# Editing a minibinder against Nodulation protein A

The target is Nodulation protein A, from the Terrabacteria group.

Target sequence: MMAGLVWTLRWEADLSRDEHDALATLLSCIYPEHHATFAEGRSWSGARPEGRVIGYSEDRPVAHLGFIRRTLRINEDSSLLVGDVGLVGVEPSLHGSGIGLRLLEEASTSFHNLALPFGFLTCRPSVVPFYERGGWKELPGQATRMIDNDLQPETYTGPALALPVLASMSEWPSGQTVIRDGLEV

Starting binder sequence: VEEITEEEFLEKLKEYDPESVELFLEHKDELAKSTKPDSGFPPNYAEVDGYIYFFHEGEYYKIDRAELQ

Modelled complex:
């Protein structure tokens, strides 16, 4: 029963205030433990997305994935361009309908159309199986360095996953440290 | 927002998505430490009858969904 959903890549600069209000409402329901973060039309938490993959039921957003095109450094020896992903979720009342996997498919298509080699994300362990069903591959033994909201270095040692898009996983550079220069999406 | 018990939260989580109960219990300690939005999927919340039930920083809550608009 996914007929009637409209899937669109939306660029951040094209979203109106009313559209940000609708996204903030969705995100506050998806992340109820962080609902205050999304007050007053704030439809982001860390790094502002460059673009959004959105599923609409009629005119209401019900599925969301934010991304920014970003260069990662691997052990300071290599660099690669990724679609760095965050704020992934689906309207709670539609859970169990296959919309989450469709969202990952639409994001993969969008990244292909942008000629990106990979997607990248960090997540908590409980959702790794969801991303793996969407074709994402866990990067074993990997630490991710980034900047927290207080502008301090942060190292995350939990799951990091890559999506092969135009490149294969054999082209992901070897190394145990990914450096994400900036805030997580 | 109203504080609730673990028992009430788990009852609502079971009603919403029974598979998430074991997943929540497996990851409870890690979920208690979450300070930023991550992936917006269970097991740390449920929606039943217009209320959203959620776990945050070791405590359990519910909120009328209408208050999130």
């Amino acid at each position: 029963m996914m007929a009637g959903l409209v899937w669109t890549l939306r660029w951040e600069a094209d979203l109106s205030r009313d559209e940000h209000d609708a996204l903030a409402t969705l995100l506050s329901c998806i992340y109820p433990e962080h609902h205050a973060t999304f007050a007053e039309g704030r439809s982001w938490s860390g790094a502002r997305p460059e673009g959004r993959v959105i599923g609409y039921s009629e005119d209401r957003p019900v599925a969301h994935l934010g991304f920014i095109r970003r260069t990662l450094r691997i052990n300071e020896d290599s660099s690669l361009l990724v679609g760095d992903v965050g704020l992934v979720g689906v309207e709670p009342s539609l859970h169990g309908s296959g919309i989450g996997l469709r969202l990952l498919e639409e994001a993969s298509t969008s990244f292909h159309n942008l000629a990106l080699p990979f997607g990248f994300l960090t997540c908590r362990p409980s959702v790794v199986p969801f991303y793996e069903r969407g074709g994402w591959k866990e990067l074993p033994g990997q630490a991710t360095r980034m900047i927290d909201n207080d502008l301090q270095p942060e190292t995350y040692t939990g799951p990091a996953l890559a999506l092969p898009v135009l490149a294969s996983m054999s082209e992901w550079p070897s190394g145990q440290t990914v450096i994400r220069d900036g805030l997580e999406v | 927002v109203e504080e609730i018990t673990e028992e009430e939260f788990l009852e609502k989580l079971k009603e919403y998505d029974p598979e998430s109960v074991e997943l929540f219990l497996e990851h409870k300690d890690e979920l208690a430490k979450s300070t930023k939005p991550d992936s917006g999927f269970p097991p740390n919340y449920a929606e039943v009858d217009g209320y959203i039930y959620f776990f945050h920083e070791g405590e359990y809550y519910k909120i009328d969904r209408a208050e999130l608009q």

Every structure and binding outcome here comes from computer prediction, not from measurement.

## Glycine in place of Ser34

Would glycine in place of the binder's Ser34 impair recognition of the target? No, predicted recognition stays steady, and the starting design remains the parent sequence.

This loop serine only grazes the target's His34, so there is little to lose. Nearby, the target's Arg124 swaps partners, forming a salt bridge with binder Glu30 while losing contacts with binder Leu31, Asp38 and Ser39. These changes may cancel out.

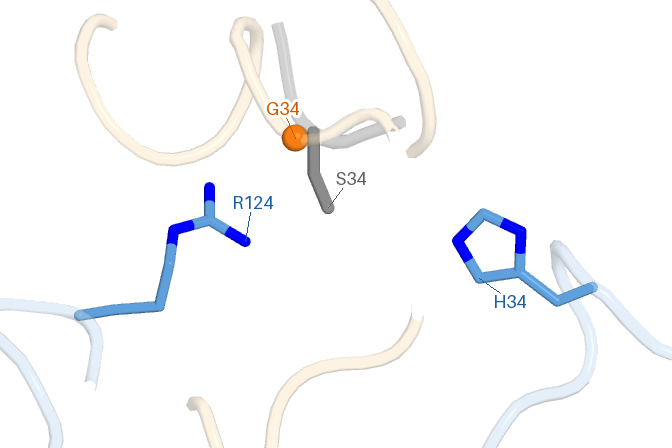
Glycine in place of Ser34 near target His34 and Arg124, with the old side chain in gray, the new residue in orange and the target in blue. These views use one predicted model apiece and draw its polar contacts as dashes; the description keeps to bonds found in a majority of the models.

## Tyrosine in place of Phe41

Does tyrosine in place of the binder's Phe41 leave affinity intact? No, predicted affinity drops, and the edit is set aside.

Phe41 reaches from a loop to the target's Val88, Gly89, Val90 and Phe130. Tyrosine hydrogen-bonds to the backbone of target Gly100 but leaves Val88 and Gly89, and the binder loop loses hydrogen bonds to target Arg124 and Tyr131. Accommodating the hydroxyl seems to pull the loop out of position.

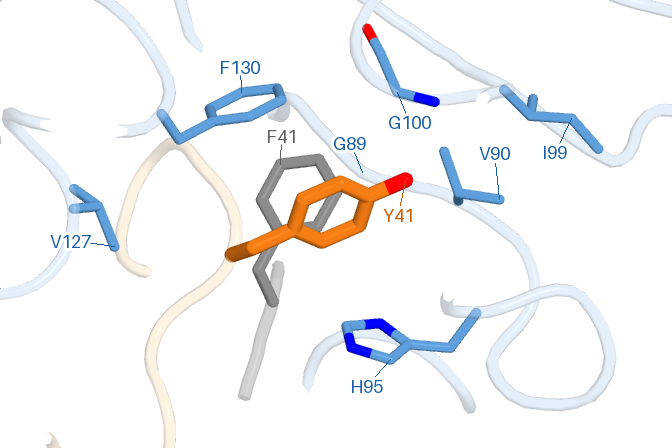
Tyrosine in place of Phe41, with target residues including Val90, His95, Gly100 and Phe130.

## Glutamate in place of Phe54

Is glutamate in place of the binder's Phe54 beneficial, detrimental or neutral? It is predicted to be highly detrimental and is dropped.

Phe54, on the second strand, rests against the target's Pro32 and Glu33. The mutant cannot be placed reliably on the target, so its contacts are unknown. Plausibly, it suffers from losing a ring that covers proline and from setting one negative charge beside another.

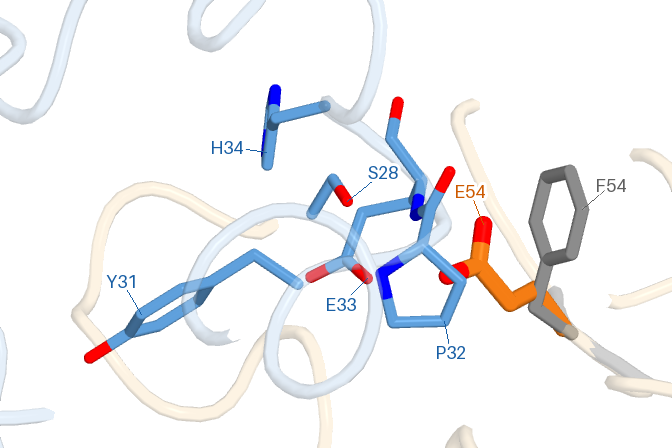
Glutamate in place of Phe54, overlaid on the parent sequence's pose near target Pro32 and Glu33.

## Aspartate in place of Leu23

Does aspartate in place of the binder's Leu23 make a stronger or weaker binder? Neither: the mutant is predicted to be on par with the parent sequence, which stays.

Leu23, in the second helix, lies against the target's Ser126. Aspartate hydrogen-bonds to that serine and pairs with target Arg124. Other contacts fade, including binder His27 against target Pro125, perhaps offsetting the gain.

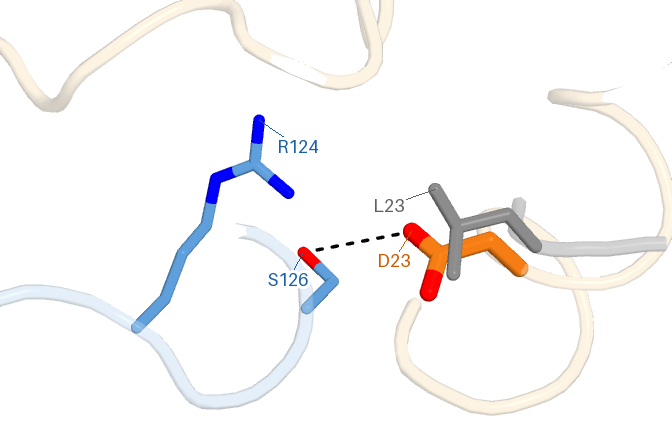
Aspartate in place of Leu23, beside target Arg124 and Ser126.

## Methionine in place of Ile63

Is it true that methionine in place of the binder's Ile63 would impair recognition? Yes, predicted recognition suffers badly, and isoleucine stays.

Ile63, on the third strand, only brushes the target's His35, and methionine only brushes target Pro32. The losses appear elsewhere: binder Tyr16 stops packing against target Pro92 and His95, and binder Asp17 loses its hydrogen bond to His95. The branched isoleucine may support the binder's own shape.

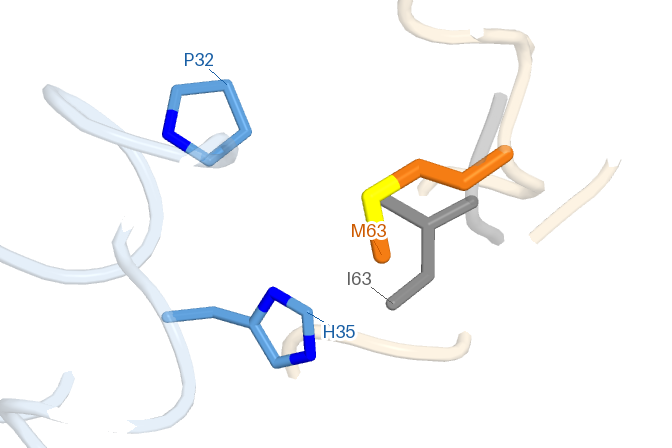
Methionine in place of Ile63, near target Pro32 and His35.

## Methionine in place of Phe41, phenylalanine in place of Ile52

Does the binder keep its affinity with methionine in place of Phe41 and phenylalanine in place of Ile52? Yes, predicted affinity holds about level, and neither edit is adopted.

Methionine keeps the target's Phe130 and touches Val127, but gives up Val88 through Val90. On the second strand, phenylalanine retains isoleucine's packing against target Cys29 and Pro32 and adds Pro92. One edit could be compensating for the other, but this mutant cannot separate them.

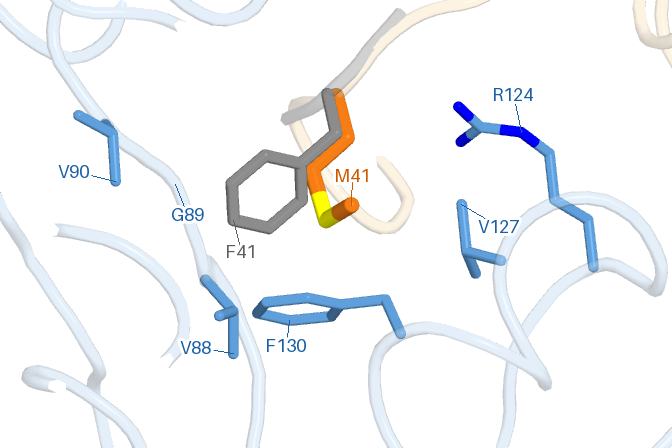
Methionine in place of Phe41, with target residues including Val88, Val90, Val127 and Phe130.

## Valine in place of Glu47

Would valine in place of the binder's Glu47 help, hurt or make no difference? It hurts predicted binding and is left behind.

Glu47, on the first strand, sits near the like charge of the target's Glu91, but also packs against target Pro92 and Ser93 and hydrogen-bonds to the Ser93 backbone. Valine keeps only Pro92. Reaching Ser93 appears to be worth more than relieving the repulsion.

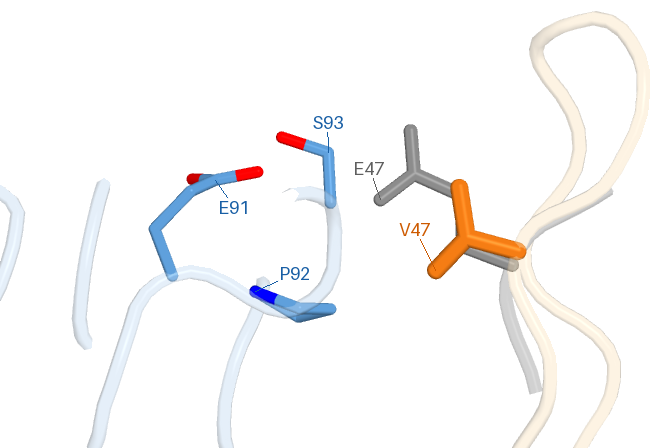
Valine in place of Glu47, beside target Glu91, Pro92 and Ser93.

## Alanine in place of Pro42

Is the mutant with alanine in place of the binder's Pro42 stronger or weaker than the parent sequence? It is predicted to bind more strongly and becomes the new parent sequence.

The loop proline leans on the target's His95, whereas alanine lightly touches target Arg124, Ser126 and Val127. Binder Glu30 gains a salt bridge to Arg124, while several hydrogen bonds elsewhere disappear. A smaller, less constrained residue may let the loop settle better. The salt bridge alone is an incomplete explanation, since it also forms with glycine at position 34.

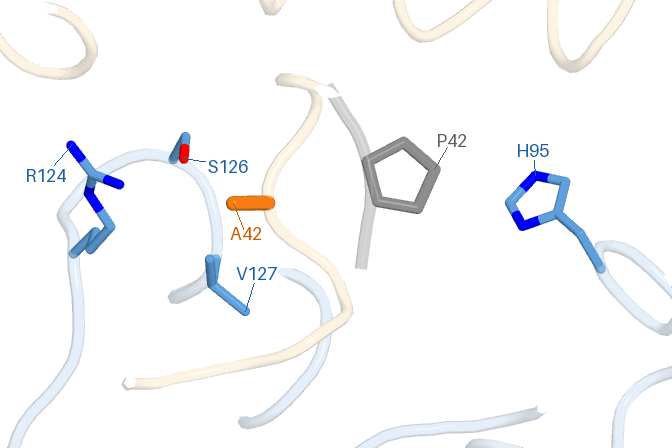
Alanine in place of Pro42, with target His95, Arg124, Ser126 and Val127.

## Leucine in place of Ala42

Would leucine in place of the binder's Ala42 harm recognition? Yes, predicted recognition falls sharply, so alanine stays.

Leucine turns a light touch into real packing against the target's Arg124, and binder Asp38 gains a salt bridge there. However, binder Thr35 loses its backbone hydrogen bond to target His34, and binder Glu47 leaves target Pro92. Taken together, the three residues tried here suggest little room for bulk.

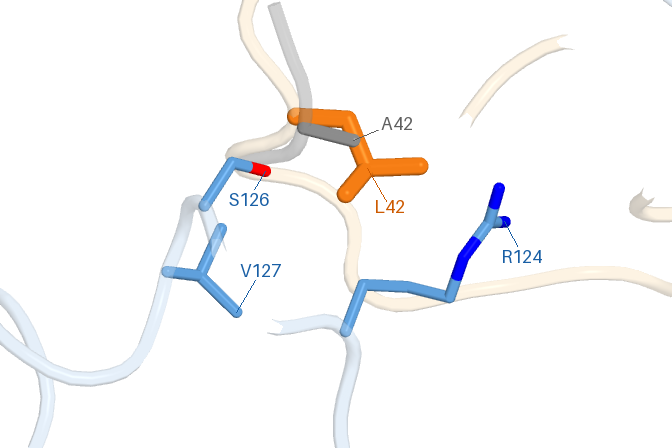
Leucine in place of Ala42, near target Arg124, Ser126 and Val127.

## Histidine in place of Leu68

Is affinity preserved with histidine in place of the binder's Leu68? No, predicted affinity drops steeply, and the edit is discarded.

Leu68, in the binder's tail, nestles against the target's Ser28, Cys29 and His35. With histidine, the prediction finds no dependable binding arrangement. A flat, polar ring is probably a poor substitute for leucine's shape and greasy surface.

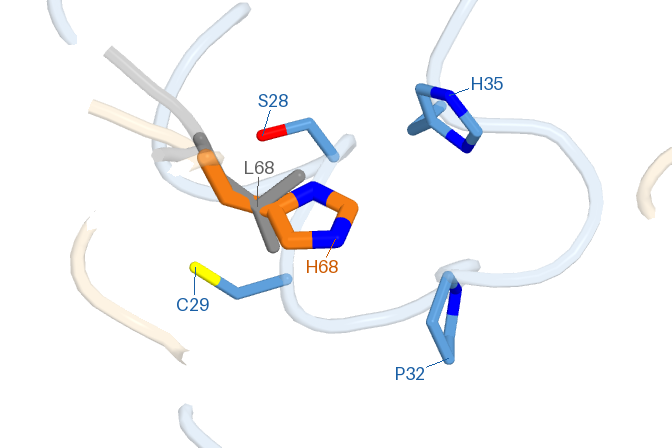
Histidine in place of Leu68, with target Ser28, Cys29, Pro32 and His35.

## Serine in place of Thr35, leucine in place of Phe41

Are serine in place of Thr35 and leucine in place of Phe41 together beneficial, detrimental or neutral for the binder? The pair is predicted to be detrimental, and neither is kept.

Serine preserves the loop's backbone hydrogen bond to the target's His34 and adds a bond to target Arg124. Leucine retains target Phe130 but loses Val88, Gly89, Val90 and Gly100. That lost packing is a plausible cause, though neither edit is tested alone.

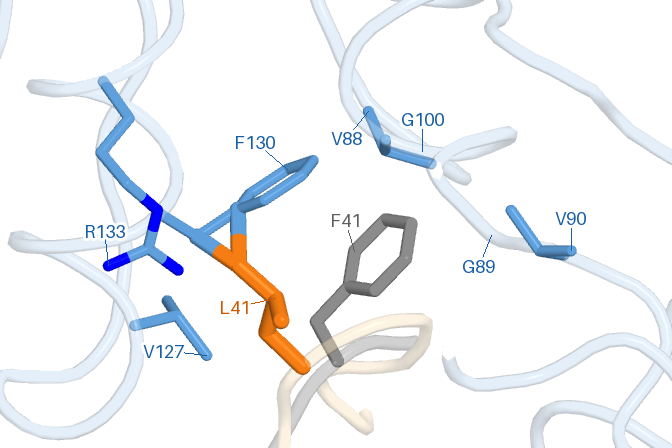
Leucine in place of Phe41, with target residues including Val88, Val90, Gly100 and Phe130.

## Lysine in place of Arg65

Does lysine in place of the binder's Arg65 strengthen or weaken binding? Predicted binding strengthens, and lysine joins Ala42 in the parent sequence.

Both side chains at this loop position pack against the target's Cys29 and form a salt bridge with target Glu91. Binder Glu47 gains packing on target Ser93, while binder Leu68 loses target Ser28. These small shifts do not clearly explain the improvement.

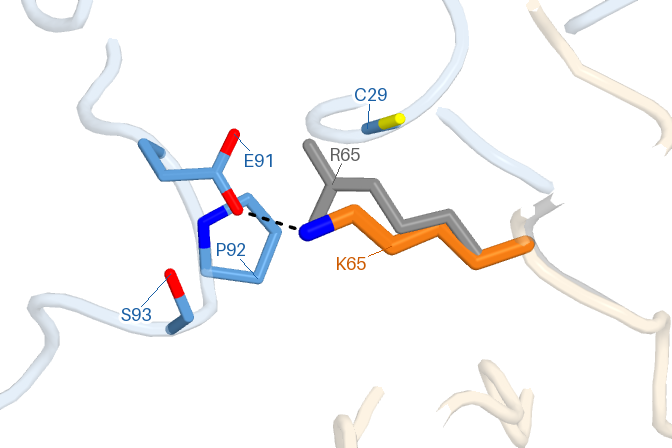
Lysine in place of Arg65, with target Cys29, Glu91, Pro92 and Ser93.

## Aspartate in place of Ser20

Is it true that aspartate in place of the binder's Ser20 would impair recognition? No, predicted recognition is about the same, and serine stays.

Neither residue at this second-helix position makes lasting contact with the target. Binder Tyr16, Phe41 and Tyr45 gain contacts with target His95, and binder Asn44 loses a hydrogen bond to target Glu33, with no evident net effect.

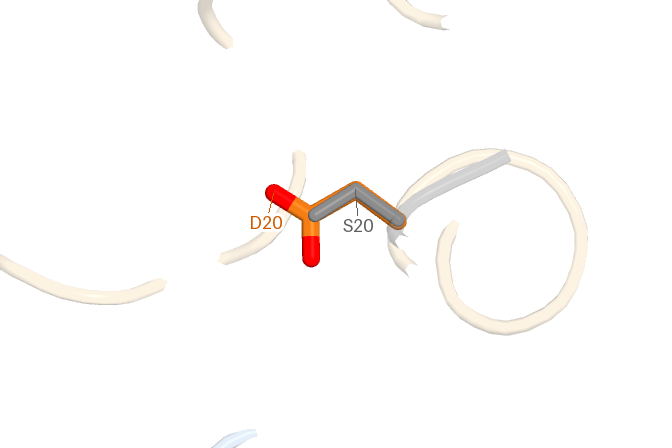
Aspartate in place of Ser20, with no target residue close enough to draw.

## Aspartate in place of Leu31, serine in place of Thr35

Do aspartate in place of Leu31 and serine in place of Thr35 leave the binder's affinity intact? No, predicted affinity declines, and the parent sequence stands.

Leu31, in the second helix, only skims the target's Arg124 and Ser126. Aspartate forms a salt bridge with the former and hydrogen-bonds to the latter. Serine trades a faint touch on target His34 for a hydrogen bond to target Glu154. Meanwhile, binder Glu30 loses its hold on Arg124.

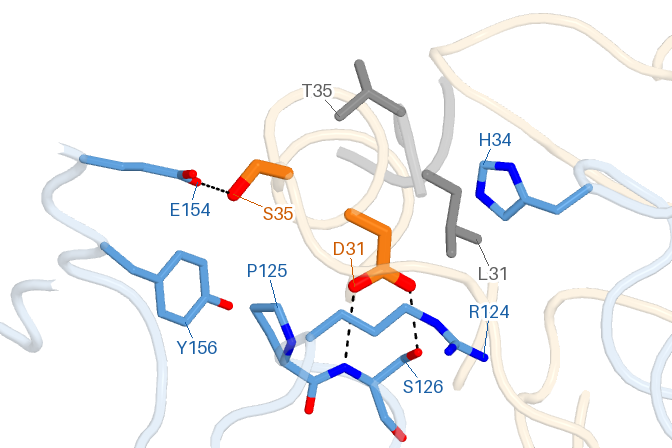
Aspartate in place of Leu31 and serine in place of Thr35, with target residues including Arg124, Ser126 and Glu154.

## Aspartate in place of Leu31 alone

By itself, is aspartate in place of the binder's Leu31 helpful, harmful or neutral? It is predicted to be harmful and is not carried forward.

Aspartate again engages the target's Arg124 and Ser126, and binder Glu30 again loses its salt bridge, packing and backbone hydrogen bond with Arg124. The decline therefore does not require the serine edit. The new acid seems to displace a better-placed partner.

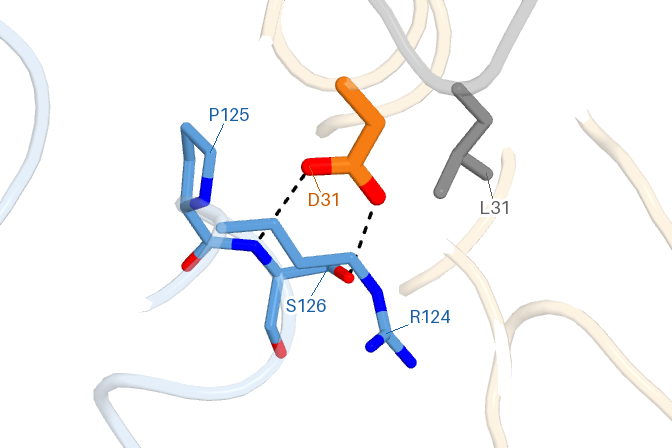
Aspartate in place of Leu31, beside target Arg124, Pro125 and Ser126.

## Lysine in place of Glu22

Is the binder stronger or weaker with lysine in place of Glu22? Neither: it is predicted to roughly match the parent sequence, which is retained.

This second-helix position has no persistent target contact with either side chain, which probably explains why reversing its charge matters so little.

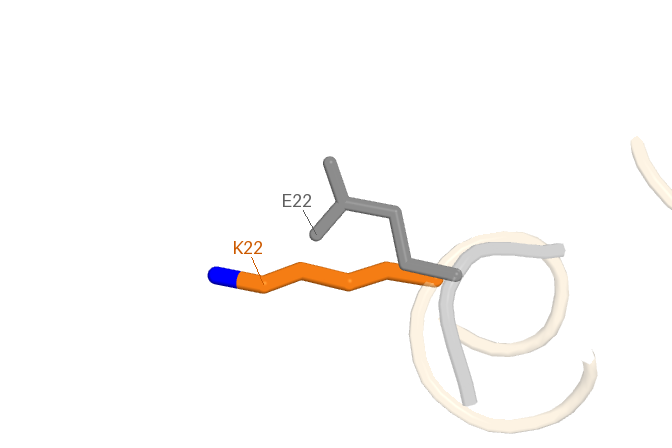
Lysine in place of Glu22, with no target residue near enough to show.

## Isoleucine in place of Leu68

Would isoleucine in place of the binder's Leu68 impair recognition? Yes, predicted recognition weakens, and leucine stays.

In this parent sequence, leucine packs against the target's Cys29 and His35, but isoleucine packs only against target Ser28. Both are equally large and nonpolar, so branching nearer the backbone likely spoils the fit. Alongside the histidine result, this suggests that shape matters here.

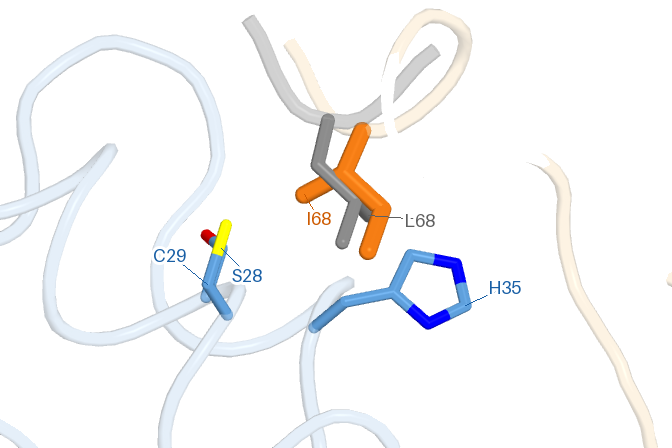
Isoleucine in place of Leu68, with target Ser28, Cys29 and His35.

## Aspartate in place of Glu30, glutamate in place of Asp38

Is the binder's affinity unchanged with aspartate in place of Glu30 and glutamate in place of Asp38? No, predicted affinity increases, and both edits are carried forward.

Both positions keep their salt bridges to the target's Arg124. The shorter acid in the second helix stops packing against that arginine but still touches target Pro125. The longer acid in the loop keeps its packing, although it approaches the like charge of target Glu184. The new lengths may suit the arginine better, but neither edit can be credited alone.

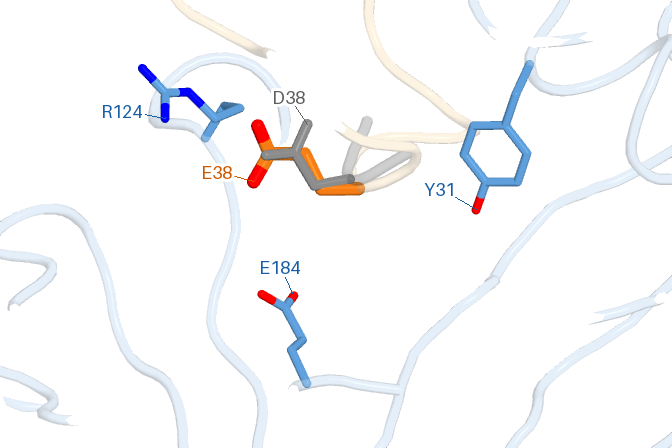
Glutamate in place of Asp38, with target Tyr31, Arg124 and Glu184.

## What this target wants from a binder

The best design overall carries Asp30, Glu38, Ala42 and Lys65. It is predicted to bind far better than the starting design, with a confidently modelled interface.

Final binder sequence: VEEITEEEFLEKLKEYDPESVELFLEHKDDLAKSTKPESGFAPNYAEVDGYIYFFHEGEYYKIDKAELQ

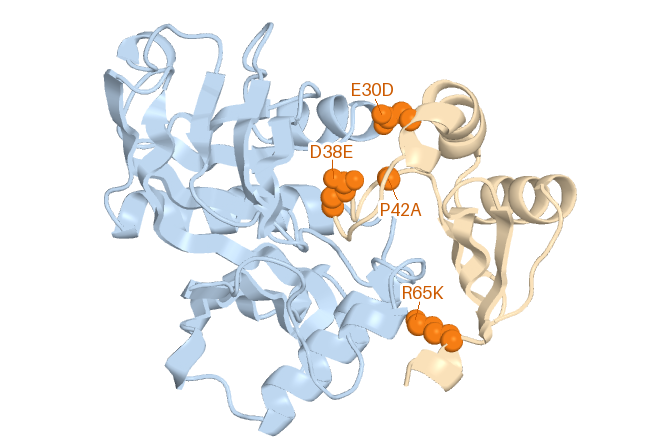
The final complex, with the target in pale blue, the binder in pale orange and the side chains changed from the start as orange spheres.

The predictions favor well-fitted nonpolar side chains at the main packing sites: binder Phe41 against target Val88 through Val90 and Phe130, Phe54 over target Pro32, and Leu68 against target Cys29 and His35. Binder Ile52 supports the Pro32 patch, while Tyr16 and Tyr45 cover target Pro92.

Around these, they favor acids at binder positions 30 and 38 for target Arg124, lysine at 65 for target Glu91, and glutamate at 47 to reach target Ser93. Position 42 does best with a small alanine, and Ile63 is worth keeping despite its slight contact.

They disfavor a hydroxyl on the ring at binder position 41, bulk at 42, a negative charge at 54, histidine or isoleucine at 68, and a competing acid at 31. Across these predictions, a new polar contact is no bargain when it displaces the contacts already in place.